An aspartate on a loop of the ferric uptake regulation protein, from an Actinomycetota bacterium, stands out at this site: the starting nanobody surrounds it with hydrogen bonds. All structures and binding changes here are computed, not measured.

The target: MHHAPEILKKEGHKLTPQRLLVWRVLEEGKHYTANQIHEKIIKKLPGVDLVTVYRTLELLSKHNFVQESTFDSGPAHYEITDQIGHTHVVCRQCKRIEHFEEEKLLTMIKEVCKKKNFDTENIEINISATCKSCLSKAN

The starting nanobody: QVQLQESGGGLVEAGGSLRLSCLGSGLTYSFILMGWFRQAPGKEREFVASISRRGTRTNYADSVKGRFTISRDNAKNTVYLQMSSLKPEDTAVYYCAGFYSIFEYVWGQGTQVTVSS

Predicted complex (target, then binder):
């Protein structure tokens, strides 16, 4: 008999239908705010409140199933931790996306942090740029 | 399904160090998280440490923070637990785990760590 994973059992947490629905939304592979997750969930389970969504996201984030990111001054976005293919450069003008090899970059970041006496617990990479095509068209 | 096999356990004096290894039979990169748990005699299995797929996130139980370090080598399909400043309270069977999701996961067979005073 398999119970909820031991990683989630601390403090008596259960895999409720509401918590499973939060996870199912995140399995879509996109990042969402808590309000966006809530809007999707209430279509299937109208009684779920936003507090339940936040508490679920906090639990999943505490255990690193979910990661939180903040863009500018907006609300936090949530997604499944370390999704493959989420390291990219986006052109600000034409929105062209380039994917690049991230393992070497992550290794360098960890090495830099270790040299400065920090243990890395969280690495978030955001890259905005202008591609050469868009630069050529300026003027 | 990836199978997990721990190694590196043994007997060590208090204050000593051990390094545990967890080898996957296939691509451990398929797990969202991998981690270490431990179970002392007569106690429930408890969380020790976790590491995300790409190694961007780690987490530790309060009782081991600063003494244990989790790491991974995806090319070798292996996750490590470096244990330092070991205490008699760290005596347990240590299990490696891989999580495909919040409800789908696999366990290794366990490796005994015994810390003598």

That aspartate is the target's Asp82, held by the binder's CDR2 loop. CDR1 and CDR3 cover a hydrophobic patch around target Trp23 and Phe65. Each variant is made from the best design so far, the incumbent, and compared with it.

With Arg54Lys and Tyr105Met, the predicted interface is better than the starting design's. Lys54 gives up arginine's salt bridge to target Asp82 and hydrogen bond to Thr87, but gains hydrogen bonds to Gln83 and Lys110. Binder Arg53 now bonds to Asp82's backbone, while Met105 only grazes target Pro5. The rearranged bonds may explain the gain, and both substitutions carry forward.

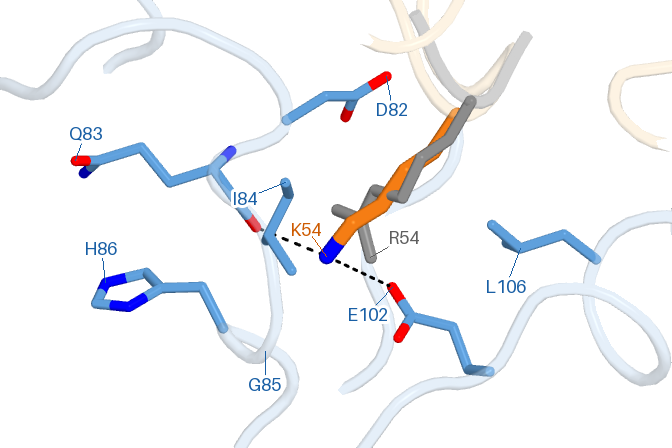
Arg54Lys near Asp82 and Gln83, with the old side chain gray, the new one orange and target residues blue. These views use one predicted model apiece and draw its polar contacts as dashes; the text follows the consensus of the predictions, so the two can differ.

After Arg53His and Lys54Asn, the nanobody is predicted to bind far more loosely, so the incumbent stays. Both original residues bond to target Asp82, and losing their positive charges beside it may hurt. The variant has no reliable pose to confirm this.

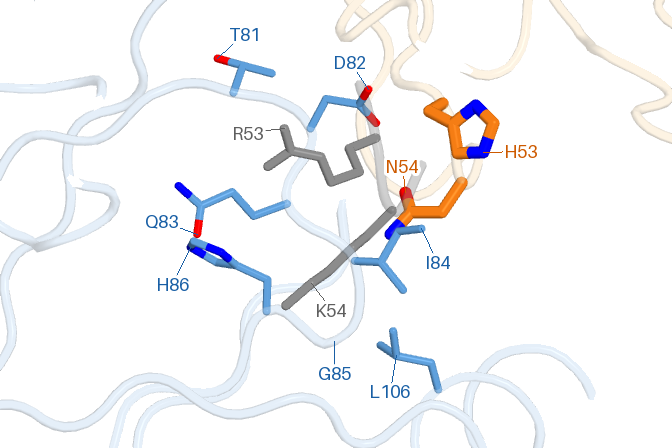
Arg53His and Lys54Asn beside target Asp82, Gln83 and Ile84.

The computed effect of Arg57Glu and Ser101Tyr is a large reduction in binding, and neither is kept. Arg57 normally bonds to target Asn122, and Ser101 rests against Trp23. With the new pose uncertain, charge reversal and crowding are both possible causes.

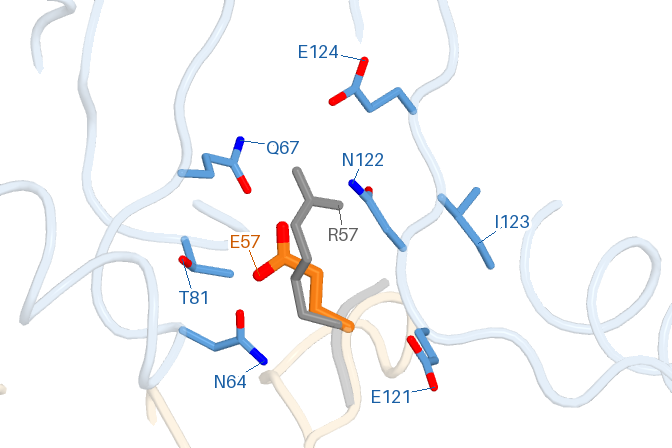
Arg57Glu, overlaid on the earlier pose, near target Asn64 and Asn122.

In the Leu33Lys, Arg53Tyr and Ser101Gly variant, the modelled interaction is greatly weakened. No clear pose emerges, and the set is dropped. Leu33 lies against target Asn64 and Phe65, where burying a charge could be costly, though the other substitutions also alter contact residues.

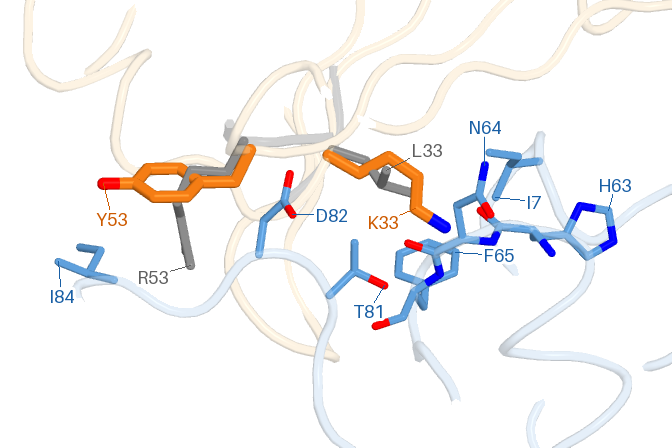
Leu33Lys and Arg53Tyr, overlaid on the earlier pose, near target Phe65 and Asp82.

With Ile102Pro and Glu104Asp in place, the nanobody is expected to bind better, and it becomes the incumbent. Proline keeps isoleucine's contacts with target Trp23 and Phe65 and trades Leu15 for Leu60. Its compact ring may suit this hydrophobic patch while stiffening the loop. Binder position 104 has no lasting contact before or after, so proline is the likelier contributor, though this is unproven.

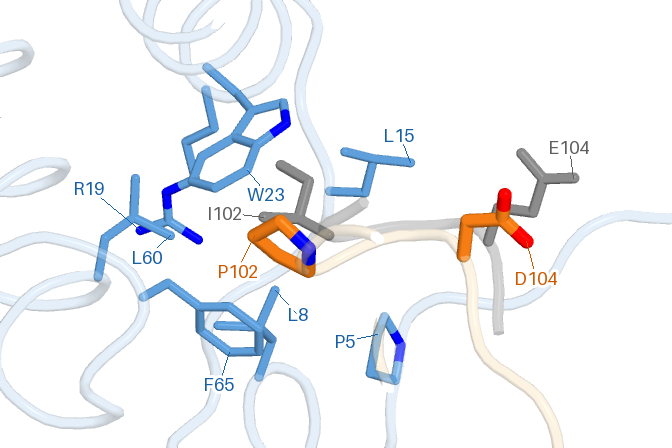
Ile102Pro and Glu104Asp with target Trp23, Leu60 and Phe65.

Ser52Gln with Pro102Ala gives a much worse predicted binder, which is discarded. Glutamine may be too long to reproduce serine's hydrogen bond to target Asp82, and alanine offers the hydrophobic patch less surface. The pose is too uncertain to check either idea.

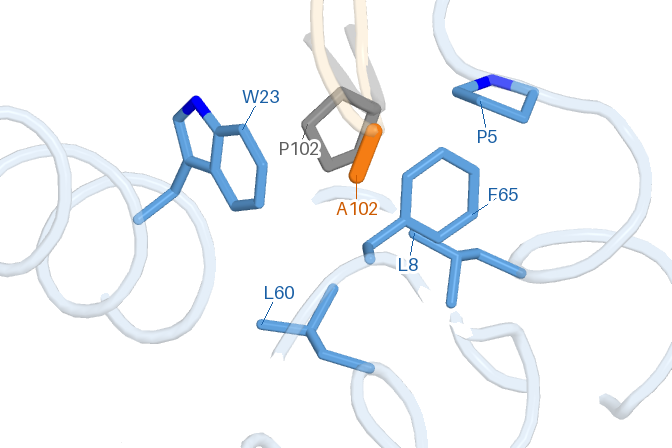
Pro102Ala facing target Trp23, Leu60 and Phe65.

For Lys54Arg and Pro102Ile, the predicted interface is worse than the incumbent's, so neither reversion survives. Arginine recovers its salt bridge to target Asp82, while isoleucine touches Leu15 instead of Leu60. Restoring that bridge is evidently not enough to make the pair pay.

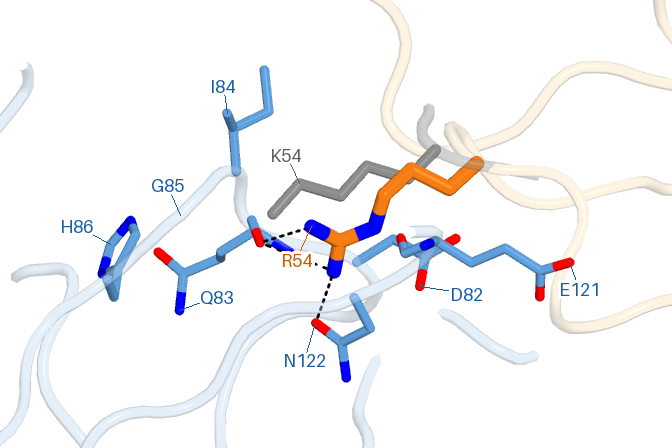
Lys54Arg next to target Asp82 and Gln83.

After Lys54Leu, Pro102Leu and Phe103Asp, binding is expected to be far looser, and the incumbent stands. Phe103 sits among target Leu15, Leu20 and Trp23, poor company for a carboxylate. That makes aspartate a suspect, but three substitutions and no dependable pose leave the cause open.

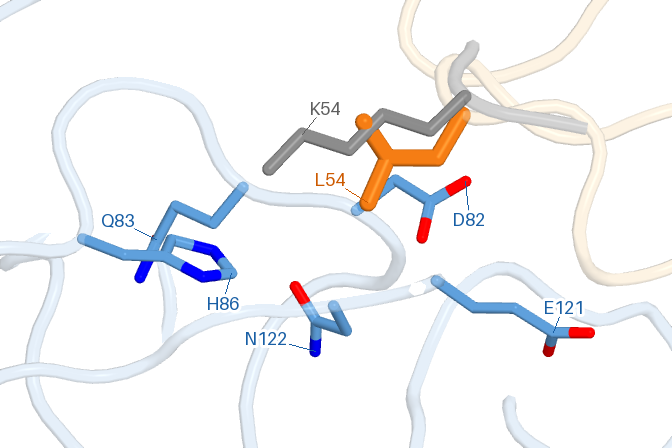
Lys54Leu, overlaid on the earlier pose, near target Asp82 and His86.

The modelled effect of Tyr29Asp and Pro102Ile is a reduction in binding, and both are set aside. Asp29 loses tyrosine's contact with target Ile84, and Ile102 again exchanges Leu60 for Leu15. Either could outweigh the new contact between binder Phe103 and target Arg24.

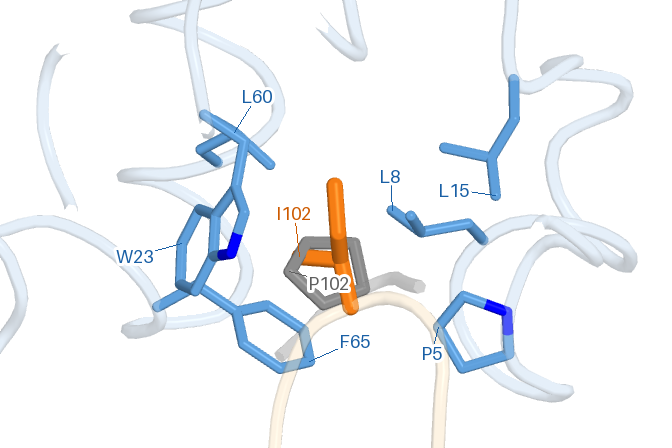
Pro102Ile among target Leu15, Trp23 and Leu60.

In the Arg57Thr, Pro102Arg and Phe103Val variant, the predicted interaction is much weaker, so nothing carries over. No pose is trustworthy. Arg102 would bring charge to target Trp23, Leu60 and Phe65, while the other substitutions shorten side chains that touch the target.

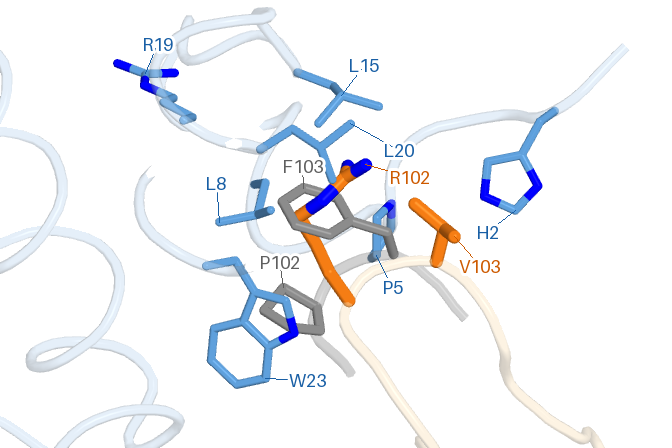
Pro102Arg and Phe103Val, overlaid on the earlier pose, near target Leu15 and Trp23.

With Ile32Pro, Ser52Asn and Phe103Leu in place, computed binding is far worse, and the variant is rejected. The original residues reach target Ile80, Asp82 and Trp23, among others. Proline might distort CDR1, but the unsettled pose cannot single out a cause.

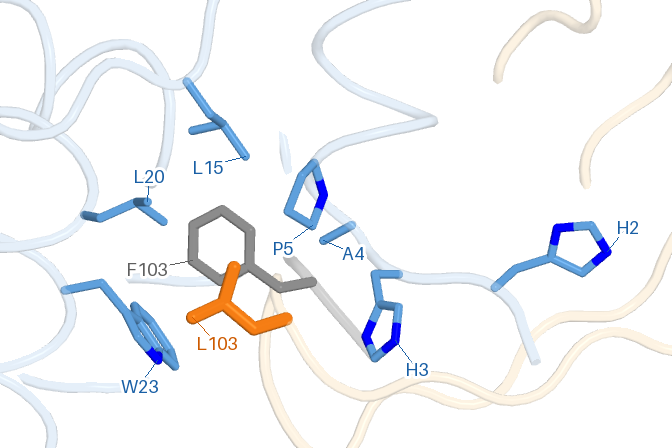
Phe103Leu beside target Leu15, Leu20 and Trp23.

Lys54Arg, Pro102Leu and Phe103Leu make a worse predicted binder and are not adopted. Arg54 still holds target Asp82, and Leu102 keeps proline's partners. Leu103, however, retains only target Leu20, losing Leu15 and Trp23, which suggests that an aromatic ring spans this patch better.

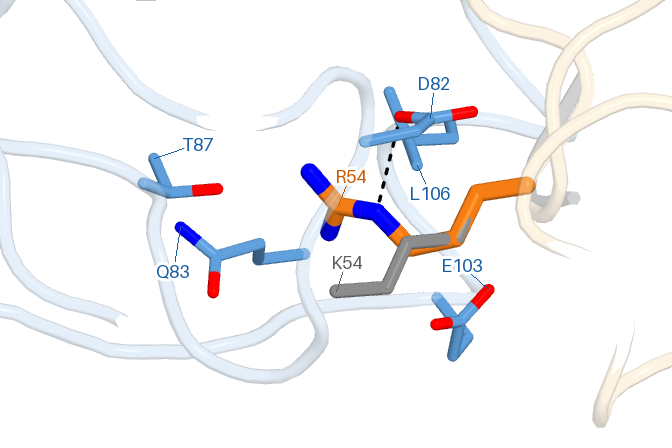
Lys54Arg near target Asp82 and Leu106, with the old binder overlaid on the new pose.

With Pro102Phe and Phe103Trp, the predicted interface is about equal to that of the incumbent, which stays. The pose shifts: both positions leave target Trp23, Phe102 reaches Leu8 and His63, and Trp103 bonds to the His13 backbone while lying against Leu15 and Arg19. The new contacts seem to balance the lost ones.

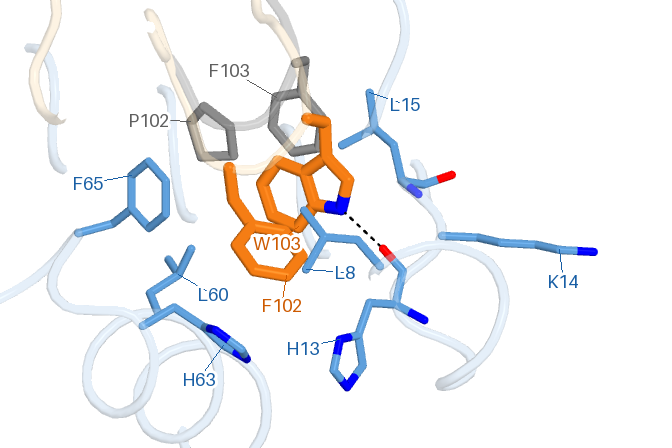
Pro102Phe and Phe103Trp among target His13, Leu15, Leu60 and Phe65.

After Arg53His, Lys54His and Ser101Met, the nanobody is predicted to bind far more loosely, and these substitutions are dropped. They remove positive charge near target Asp82 and add bulk against Trp23. Without a credible pose, neither explanation can be preferred.

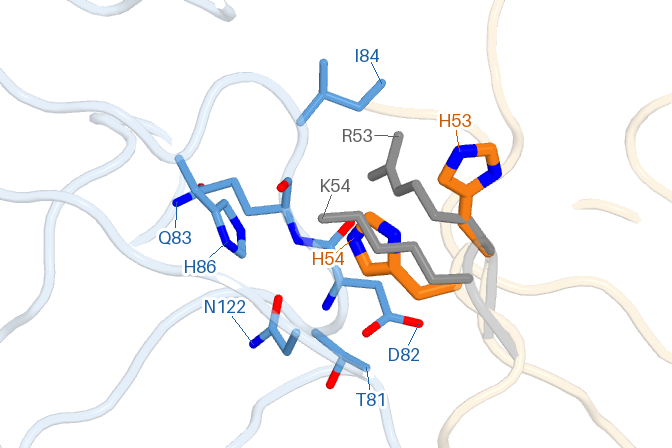
Arg53His and Lys54His, overlaid on the earlier pose, near target Asp82 and Ile84.

The expected effect of Ile32Leu and Thr56His is a reduction in binding, leaving the incumbent unchanged. Leu32 adds a contact with target Phe65, but His56 bonds to Lys110 in place of Asp82. Binder Arg53 also loses its bond to Asp82, so a loosened grip on the aspartate may be responsible.

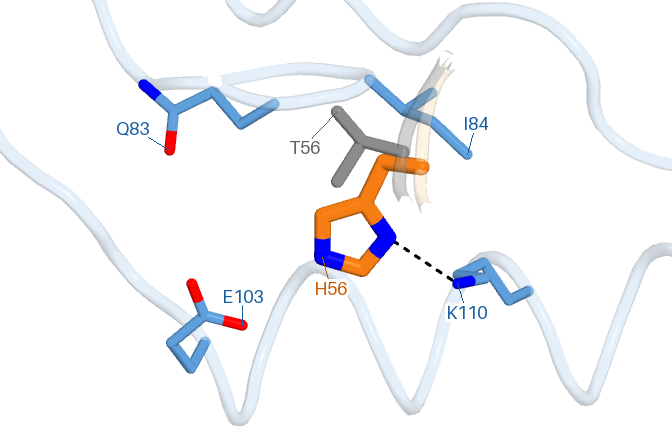
Thr56His near target Lys110, with the old binder overlaid on the new pose.

In the Lys54Leu, Thr58Lys and Tyr100Lys variant, the modelled interaction is strengthened, and all three carry forward. Leu54 keeps its backbone bond to target Asp82, which needs no charged side chain, and adds packing against Gly85, His86 and Glu101. Lys58 leaves target Asn64 for a salt bridge with Asp119 and a backbone bond with Glu121. Binder Arg53 gains a salt bridge to target Glu101, while binder position 100 still makes no steady contact. Packing and charge pairing may both contribute.

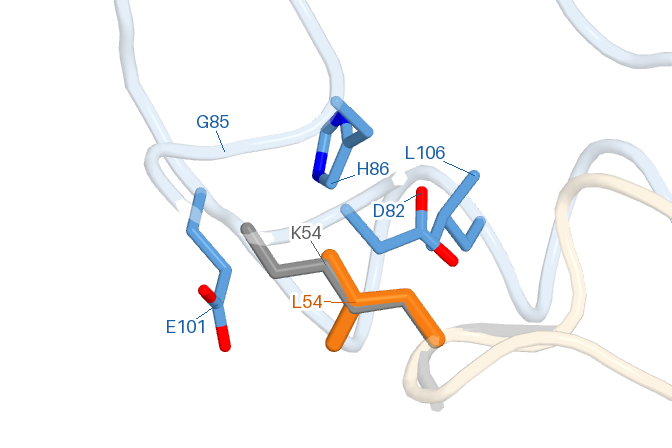
Lys54Leu near target Asp82, His86 and Glu101, with the old binder overlaid on the new pose.

With Leu54Arg and Lys58Thr in place, predicted binding is far worse, so the incumbent holds. The packing on target Gly85 and His86 disappears, as do the salt bridges to Asp119 and Glu101. Binder Lys100 remains, suggesting that the previous gain depends on position 54, 58 or both.

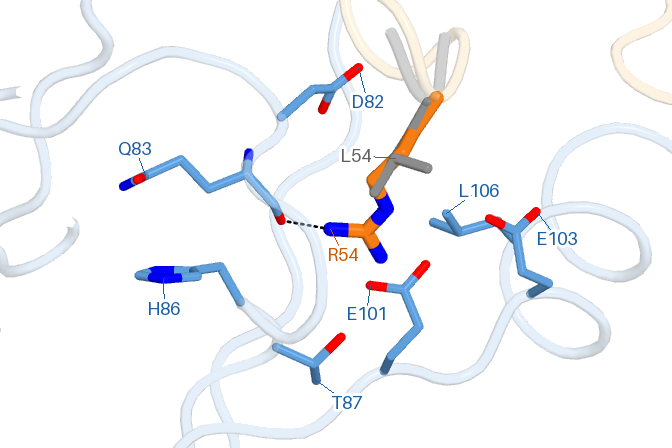
Leu54Arg beside target Asp82, Glu101 and Leu106.

Tyr29Glu with Pro102Leu is predicted to be roughly neutral and is not kept. Tyr29 by now only brushes target Glu101, so there is little to lose. Leu102 adds target Pro5 and Leu15 to proline's contacts, but binder Ser101 slips off Trp23, perhaps cancelling any benefit.

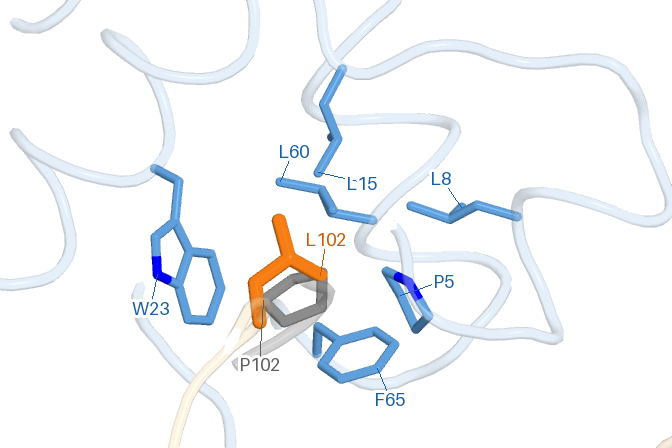
Pro102Leu among target Pro5, Leu15, Trp23 and Phe65.

The best design overall carries Arg54Leu, Thr58Lys, Tyr100Lys, Ile102Pro, Glu104Asp and Tyr105Met. It has a confidently modelled interface and is predicted to bind far better than the starting nanobody.

Its sequence: QVQLQESGGGLVEAGGSLRLSCLGSGLTYSFILMGWFRQAPGKEREFVASISRLGTRKNYADSVKGRFTISRDNAKNTVYLQMSSLKPEDTAVYYCAGFKSPFDMVWGQGTQVTVSS

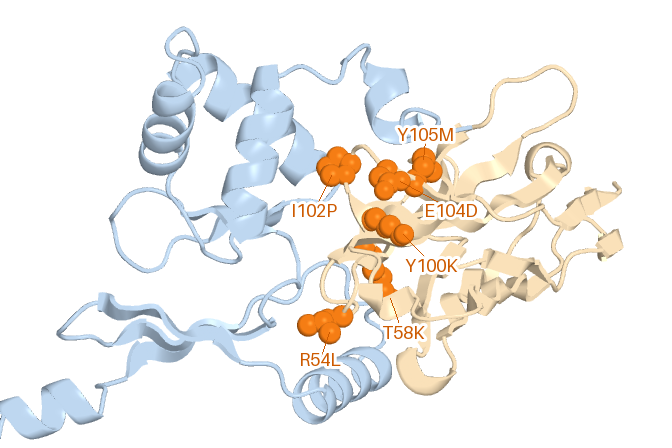
The final complex, with the target pale blue, the binder pale orange and side chains that differ from the start as orange spheres.

So what does this target want? In CDR2, the predictions favor small hydroxyl side chains, Ser52 and Thr56, bonding to target Asp82, with leucine at 54 packing alongside. They also favor positive charges at 53 and 58, facing target Glu101 and Asp119, and keeping Arg57 by target Asn122.

Around target Trp23 and Phe65, they favor hydrophobic residues at binder positions 32 and 33, serine at 101, proline at 102 and an aromatic ring at 103. Larger nonpolar residues at 102 can be tolerated in some combinations. Because every variant combines substitutions, these preferences are inferences. On that evidence, avoid charges in the hydrophobic patch, bulk at 101, a smaller side chain at 103, and substitutions that disturb the hydrogen bonds around target Asp82.